Fitting a helical minibinder to a Methylococcaceae toxin

The binding site on this Methylococcaceae toxin mixes aromatic rings and small aliphatic side chains with polar and charged groups. A binder must cover the nonpolar surface closely while leaving the polar groups either a partner or access to water.

The target sequence is: MKYLLDTPVFIWWLNNSPDLSSPARKMISNPENSIFVSHASYWEIATKVSVGHLVFPIASIDAELERNGFELLPIKTTHIIQAAGLPLLHQDSFDRMLIAQAQIENLNLITVDQRIQKYELSWVW

The starting design, a 67-residue minibinder that meets the toxin with two helices, is: MTPKEEAEEALSEYFEATRDLFDFLLDHRGDDSPEVRRRLEELERRLEEAYSRARRARERYRRAQQQ

Computed backbone of the complex, before any changes:
């Protein structure tokens, strides 16, 4: 199965946080699954660190992707066009980009956020 | 400039290009004028170039870390 992590899920995984659900942890841990992390999550983390809302070693993201066998998902024009056209159920632009990427790339989004879960996409938690 | 600094700068430019295209699409929803289409093409080209630079800079930084 192919999964896309929303930003808090990626952070919780790296921190071995108990906030990560047992089903999500099993899916991410399974070596048969393809796990993607978006540049939108990289962008969100970098933004929050720059304004002091998050302490996170940004420079470590590429090493963490390699260590965990996660694939980087770049943001492309098609994702941006889709994100701009989404229904206004959720206004966070980082989350809208993740939703658009999951829709375009046919990925299962791992997310606890009920506002994201209202969109037409495949999600798990 | 170090490979790390080049990668960070290129990534920042890529995120700026992403934001600019996203904001432009929102600001001009439903506008199909030749002026809007020309500007959209410019923003799309800028994004493609920024992505290419960011990808290459990231690869150079990764190789430098492996030495």
């Amino acid at each position: 199965m192919k999964y896309l992590l929303d930003t808090p899920v990626f952070i919780w995984w790296l921190n071995n946080s108990p906030d990560l659900s047992s089903p999500a942890r099993k899916m991410i841990s399974n070596p048969e699954n393809s796990i993607f992390v978006s540049h939108a999550s990289y962008w969100e983390i970098a933004t929050k660190v720059s304004v002091g809302h998050l302490v996170f070693p940004i420079a470590s993201i590429d090493a963490e992707l390699e260590r965990n066998g996660f694939e980087l998902l770049p943001i492309k024009t098609t994702h941006i066009i889709q994100a701009a056209g989404l229904p206004l159920l959720h206004q966070d632009s980082f989350d809208r980009m993740l939703i658009a990427q999951a829709q375009i790339e046919n990925l299962n989004l791992i997310t606890v956020d009920q506002r994201i879960q209202k969109y037409e996409l495949s999600w798990v938690w | 400039m170090t490979p790390k600094e080049e990668a960070e700068e290129a990534l920042s430019e890529y995120f700026e290009a992403t934001r600019d295209l996203f904001d432009f699409l929102l600001d001009h929803r439903g506008d199909d004028s030749p002026e809007v289409r020309r500007r959209l093409e410019e923003l799309e080209r800028r994004l493609e170039e920024a992505y290419s630079r960011a990808r290459r800079a990231r690869e150079r930084y990764r190789r430098a870390q492996q030495q």

All structures and binding effects described here are computed predictions, not laboratory measurements. Each variant is built from and compared with the working design, the best so far, and mutations are always in the binder.

Tyr14→Trp, in the first helix, is expected to give a much weaker binder. The tyrosine lies against the target's His39 and hydrogen bonds to it and to the backbone of Ile75. With tryptophan, no reliable complex is predicted, perhaps because the larger indole cannot reproduce those bonds.

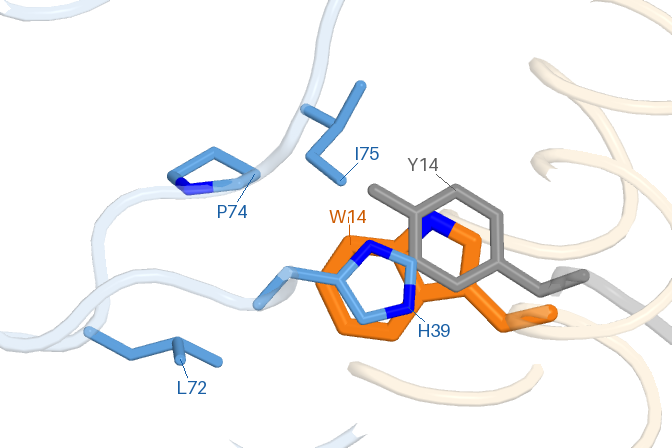
Tyr14→Trp, with the old side chain gray, the new one orange, and target His39, Leu72, Pro74 and Ile75 blue. Only one of the repeated predictions is pictured each time, with dashes for its possible hydrogen bonds; a bond that most other predictions lack is treated as absent in the text.

The Thr18→Val variant is expected to be a stronger binder. Both side chains nestle among the target's Trp43, Ile75 and Ile80. Valine has nearly the shape of threonine, with a methyl in place of the hydroxyl, so it probably spares the cost of burying a polar group. This variant becomes the working design.

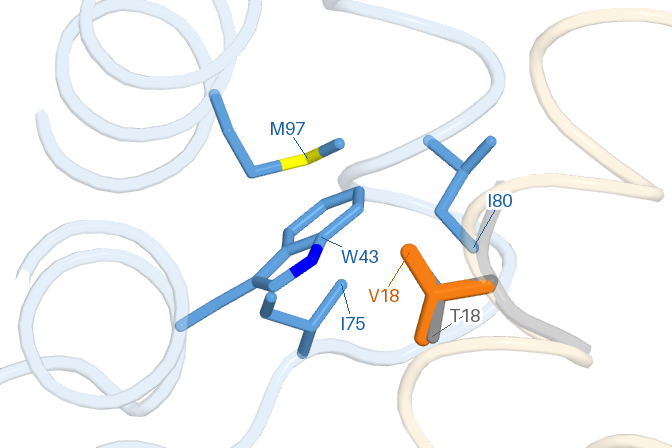
Thr18→Val among target Trp43, Ile75, Ile80 and Met97.

In the second helix, Arg62→Tyr yields what is expected to be a weaker binder. Arginine only grazes the target's Glu66, whereas tyrosine rests on it and forms a hydrogen bond. The added contact does not explain the decline, though losing a positive charge near a carboxylate might.

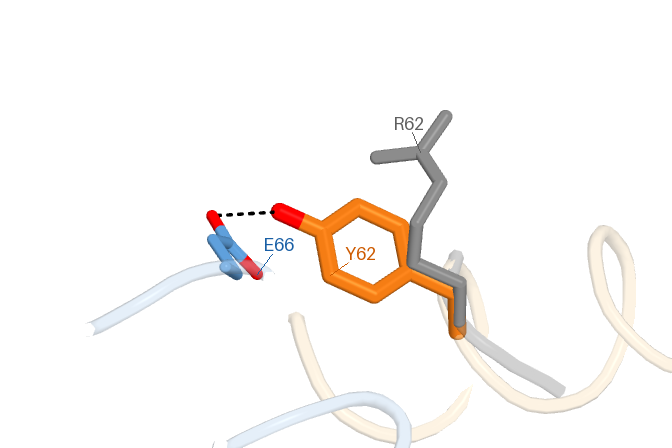
Arg62→Tyr beside target Glu66.

With Leu21→Phe, predicted binding is about the same. The leucine, in the first helix, touches the target's Ile80, and the ring reaches Thr77 as well. The wider coverage brings no evident benefit, and leucine stays.

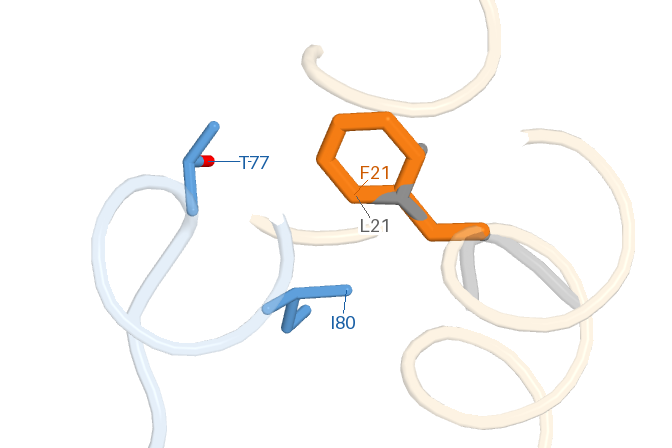
Leu21→Phe with target Thr77 and Ile80.

Phe22→Leu/Arg58→Lys alters both helices and is expected to make neither a stronger nor a weaker binder. Leucine meets the target's Ile80, Ala83 and Ala84 as phenylalanine does. Lysine keeps the salt bridge to target Asp62 but loses contact with Leu72. Each replacement preserves the basic chemistry, and neither is adopted.

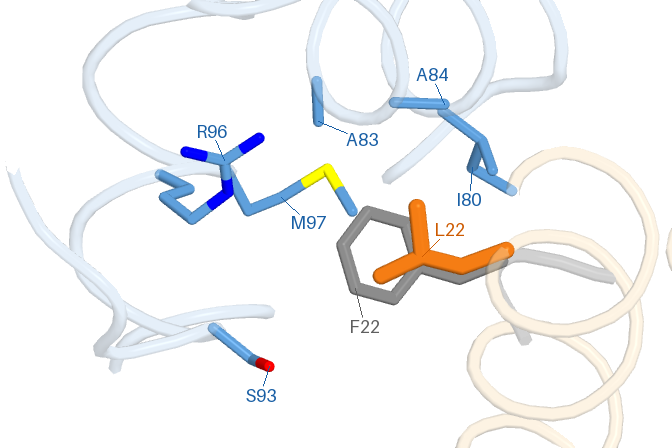
Phe22→Leu facing target Ile80, Ala83, Ala84 and their neighbors.

A much weaker binder is expected from Tyr14→Leu/Phe15→Tyr. In the working design, Phe15 sits against the target's His39, Tyr42 and Trp43, while the variant has no dependable placement. Leucine cannot make the hydrogen bonds of Tyr14, and a hydroxyl at position 15 may suit the aromatic cluster poorly, but the two effects cannot be separated.

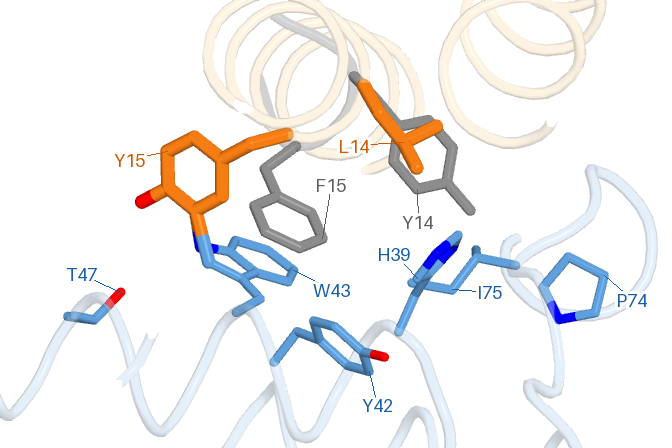
Tyr14→Leu/Phe15→Tyr near target His39, Tyr42, Trp43 and Ile75.

Leu47→Phe/Arg58→His, both in the second helix, is expected to leave binding much as it is. Leucine touches the target's Thr77, and phenylalanine adds Lys76 and Ile80, while histidine gives up the Asp62 salt bridge. Elsewhere, binder Arg19 gains a hydrogen bond to target Ser93, binder Arg29 approaches the like charge of target Arg96, and some first-helix packing is lost. Gains and losses may cancel, and the pair is set aside.

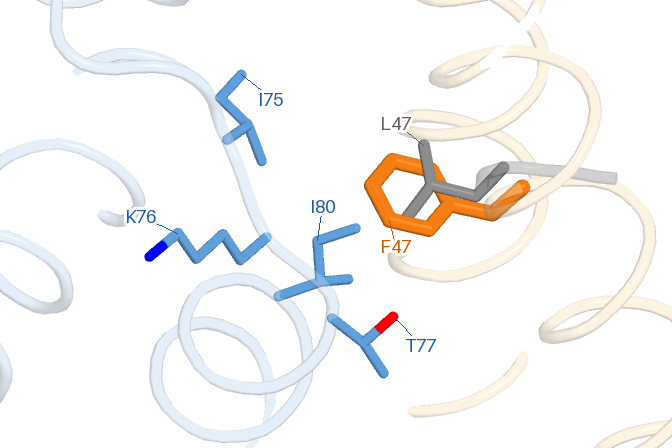
Leu47→Phe with target Ile75, Lys76, Thr77 and Ile80.

On its own, Arg58→Lys is expected to give a comparable binder. The salt bridge to target Asp62 again survives while the contact with Leu72 disappears, suggesting that arginine's extra reach matters little.

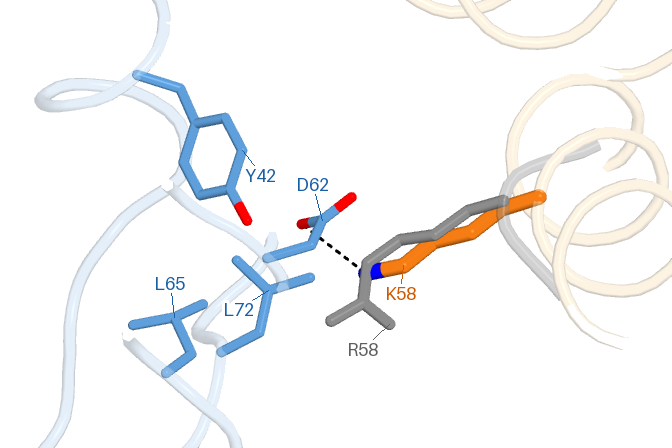
Arg58→Lys near target Tyr42, Asp62, Leu65 and Leu72.

Phe22→Leu alone makes little difference to predicted binding. Leucine holds on to the target's Ile80 and Ala84, although here it misses Ala83. A smaller hydrophobe appears adequate on this patch, but it is not carried forward.

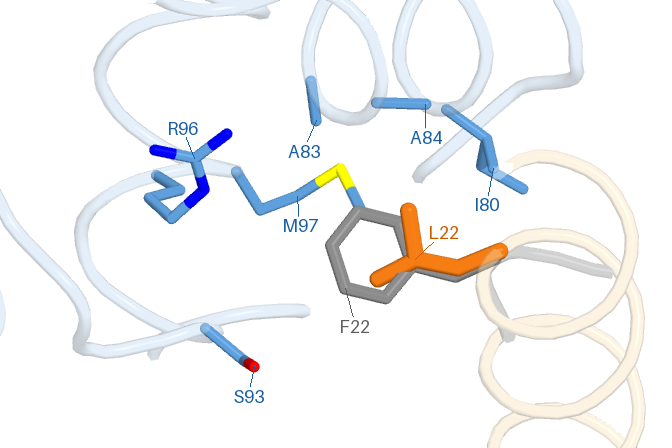
Phe22→Leu with target Ile80, Ala83, Ala84, Ser93, Arg96 and Met97.

The Glu44→Gln/Leu47→Tyr variant is expected to be a much weaker binder. Both second-helix positions still touch the target's Thr77, and tyrosine adds packing on Lys76 and Ile80 and a hydrogen bond to the Ile75 backbone. Binder Arg58 leaves target Leu72, and binder Arg29 nears target Arg96, but similar shifts occur in neutral variants. The contacts do not account for so large a loss.

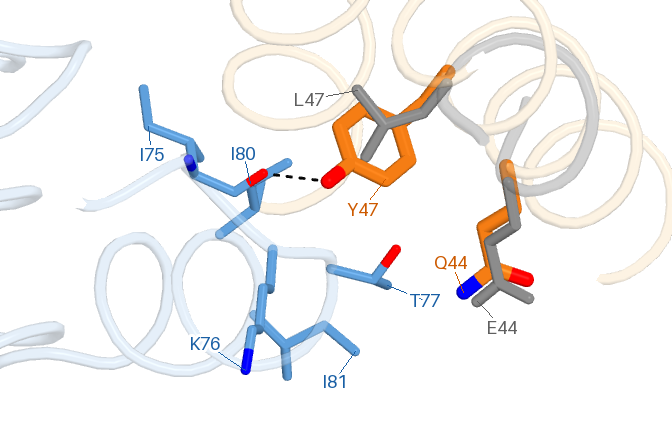
Glu44→Gln/Leu47→Tyr beside target Ile75, Lys76, Thr77, Ile80 and Ile81.

Arg58→Glu is expected to produce a weaker binder. The salt bridge with target Asp62 gives way to two neighboring carboxylates, and a new contact between binder Tyr61 and target Ala59 does not compensate. Since variants with lysine or histidine here hold their ground, repulsion is a likelier cause than the missing bridge alone.

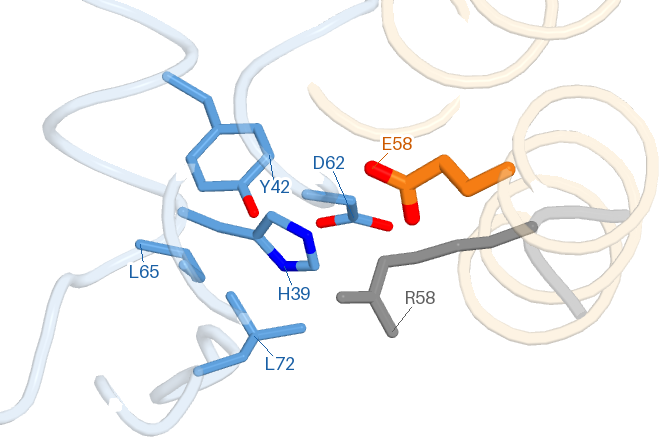
Arg58→Glu with target Asp62, Leu72 and nearby residues.

For Phe15→Arg, the prediction is a much weaker binder. The phenyl ring fits against the target's His39, Tyr42 and Trp43, whereas the arginine variant finds no convincing bound arrangement. A flexible, charged chain is presumably a poor substitute among these rings.

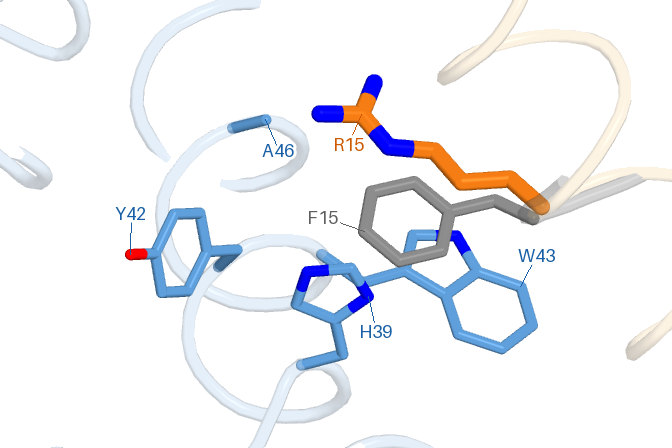
Phe15→Arg facing target His39, Tyr42, Trp43 and Ala46.

Phe15→Ile/Tyr51→Ala is expected to be a weaker binder. Of the phenylalanine's target partners, isoleucine retains only Trp43, which binder Val18 no longer touches. In the second helix, alanine loses the tyrosine's contact with target Pro74. Both mutations thin the packing, so either could be responsible.

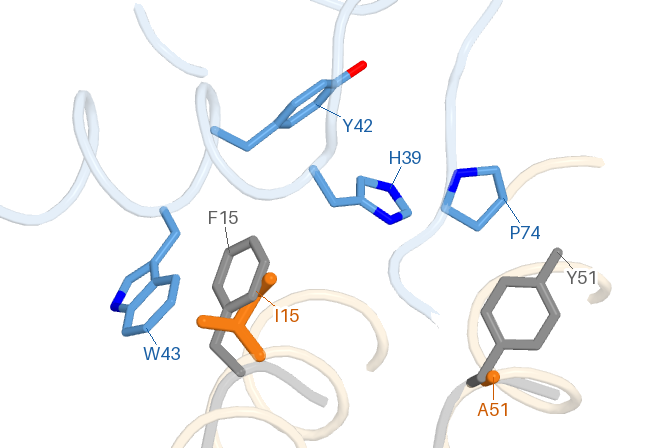
Phe15→Ile/Tyr51→Ala with target His39, Tyr42, Trp43 and Pro74.

With Tyr14→His, a much weaker binder is expected, and the complex can no longer be modelled with confidence. Histidine is aromatic and can hydrogen bond, but it may be too short to link the target's His39 and Ile75 backbone. Together with the tryptophan result, this suggests a need for tyrosine's particular geometry.

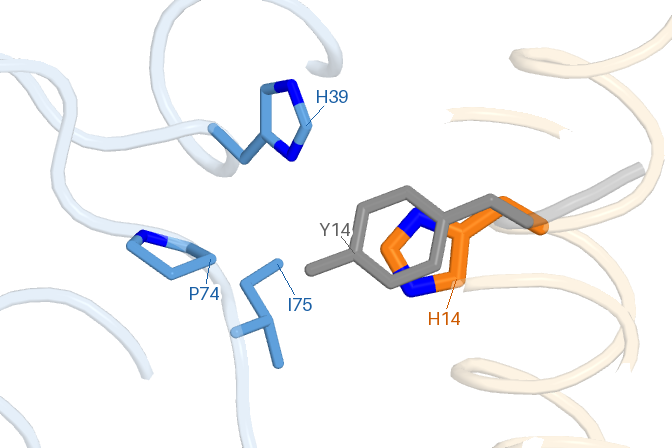
Tyr14→His beside target His39, Pro74 and Ile75.

Leu25→Phe, late in the first helix, is expected to give a much weaker binder. Leucine fits against the target's Ile80, Ile81 and Ala84, while the variant's position on the toxin is uncertain. Both side chains are hydrophobic, so the ring's size or shape is the probable difficulty.

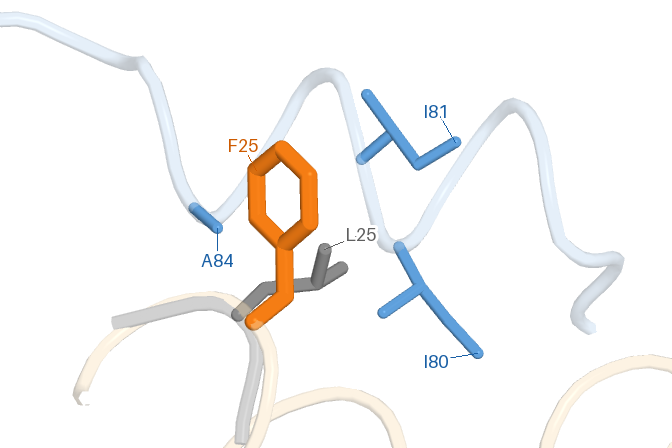
Leu25→Phe against target Ile80, Ile81 and Ala84.

The Phe22→Tyr/Arg29→Lys variant is expected to be a stronger binder. Tyrosine keeps the ring's contacts with target Ile80, Ala83 and Ala84, touches Ser93 and hydrogen bonds to Arg96. In the binder's loop, Arg29 has no lasting contact, and lysine merely brushes target Ala84. Binder Arg58 also slips off target Leu72. The new hydrogen bond is a plausible source of the gain, but neither mutation is tested alone. Both enter the working design.

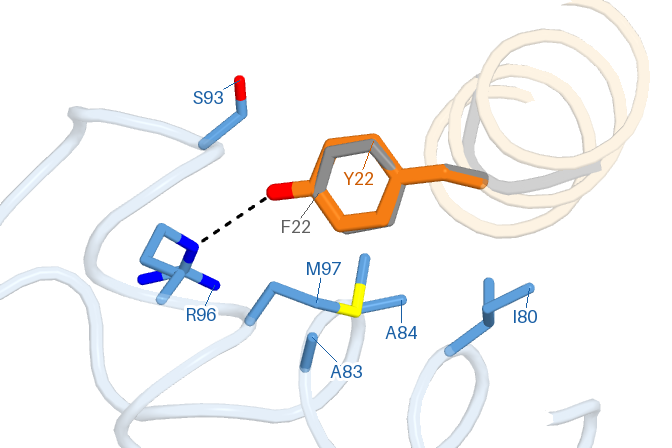
Phe22→Tyr with target Ile80, Ala83, Ala84, Ser93, Arg96 and Met97.

From Phe15→Asn/Glu44→Leu comes what is expected to be a much weaker binder, with no trustworthy bound structure. The original residues touch the target's aromatic cluster and Thr77, respectively. Replacing the ring with a small amide is a likely cause, given the other variants at position 15, though the leucine may contribute.

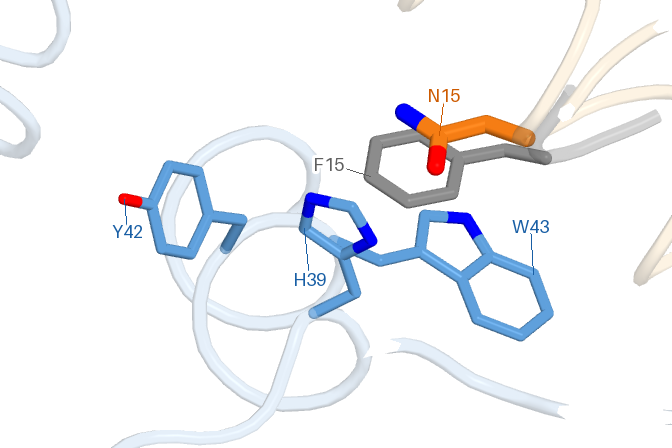
Phe15→Asn near target His39, Tyr42 and Trp43.

The best design overall carries Thr18→Val/Phe22→Tyr/Arg29→Lys. Its interface is predicted with confidence, and it is expected to be a much stronger binder than the starting design.

Its sequence is: MTPKEEAEEALSEYFEAVRDLYDFLLDHKGDDSPEVRRRLEELERRLEEAYSRARRARERYRRAQQQ

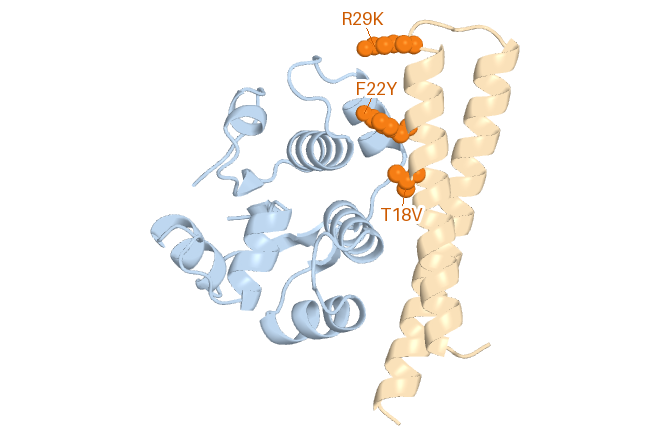
The final complex, with the target pale blue, the binder pale orange and side chains that differ from the start as orange spheres.

Against this toxin, the predictions favor an interface carried by the binder's first helix. They call for tyrosine at 14 to link target His39 and the Ile75 backbone, phenylalanine at 15 against His39, Tyr42 and Trp43, a small nonpolar valine at 18, and leucine at 25. Positions 21 and 22 accept either leucine or phenylalanine, and the preferred combination has a tyrosine at 22, reaching target Arg96, with lysine at 29.

On the second helix, the predictions favor keeping positive side chains at 58 and 62, which in the final design form salt bridges with target Asp62 and Glu66. They disfavor replacing binder Tyr14 or Phe15, placing a phenyl ring at 25 or a negative charge at 58, and combining glutamine at 44 with tyrosine at 47. Extra contacts alone are an unreliable guide to stronger predicted binding.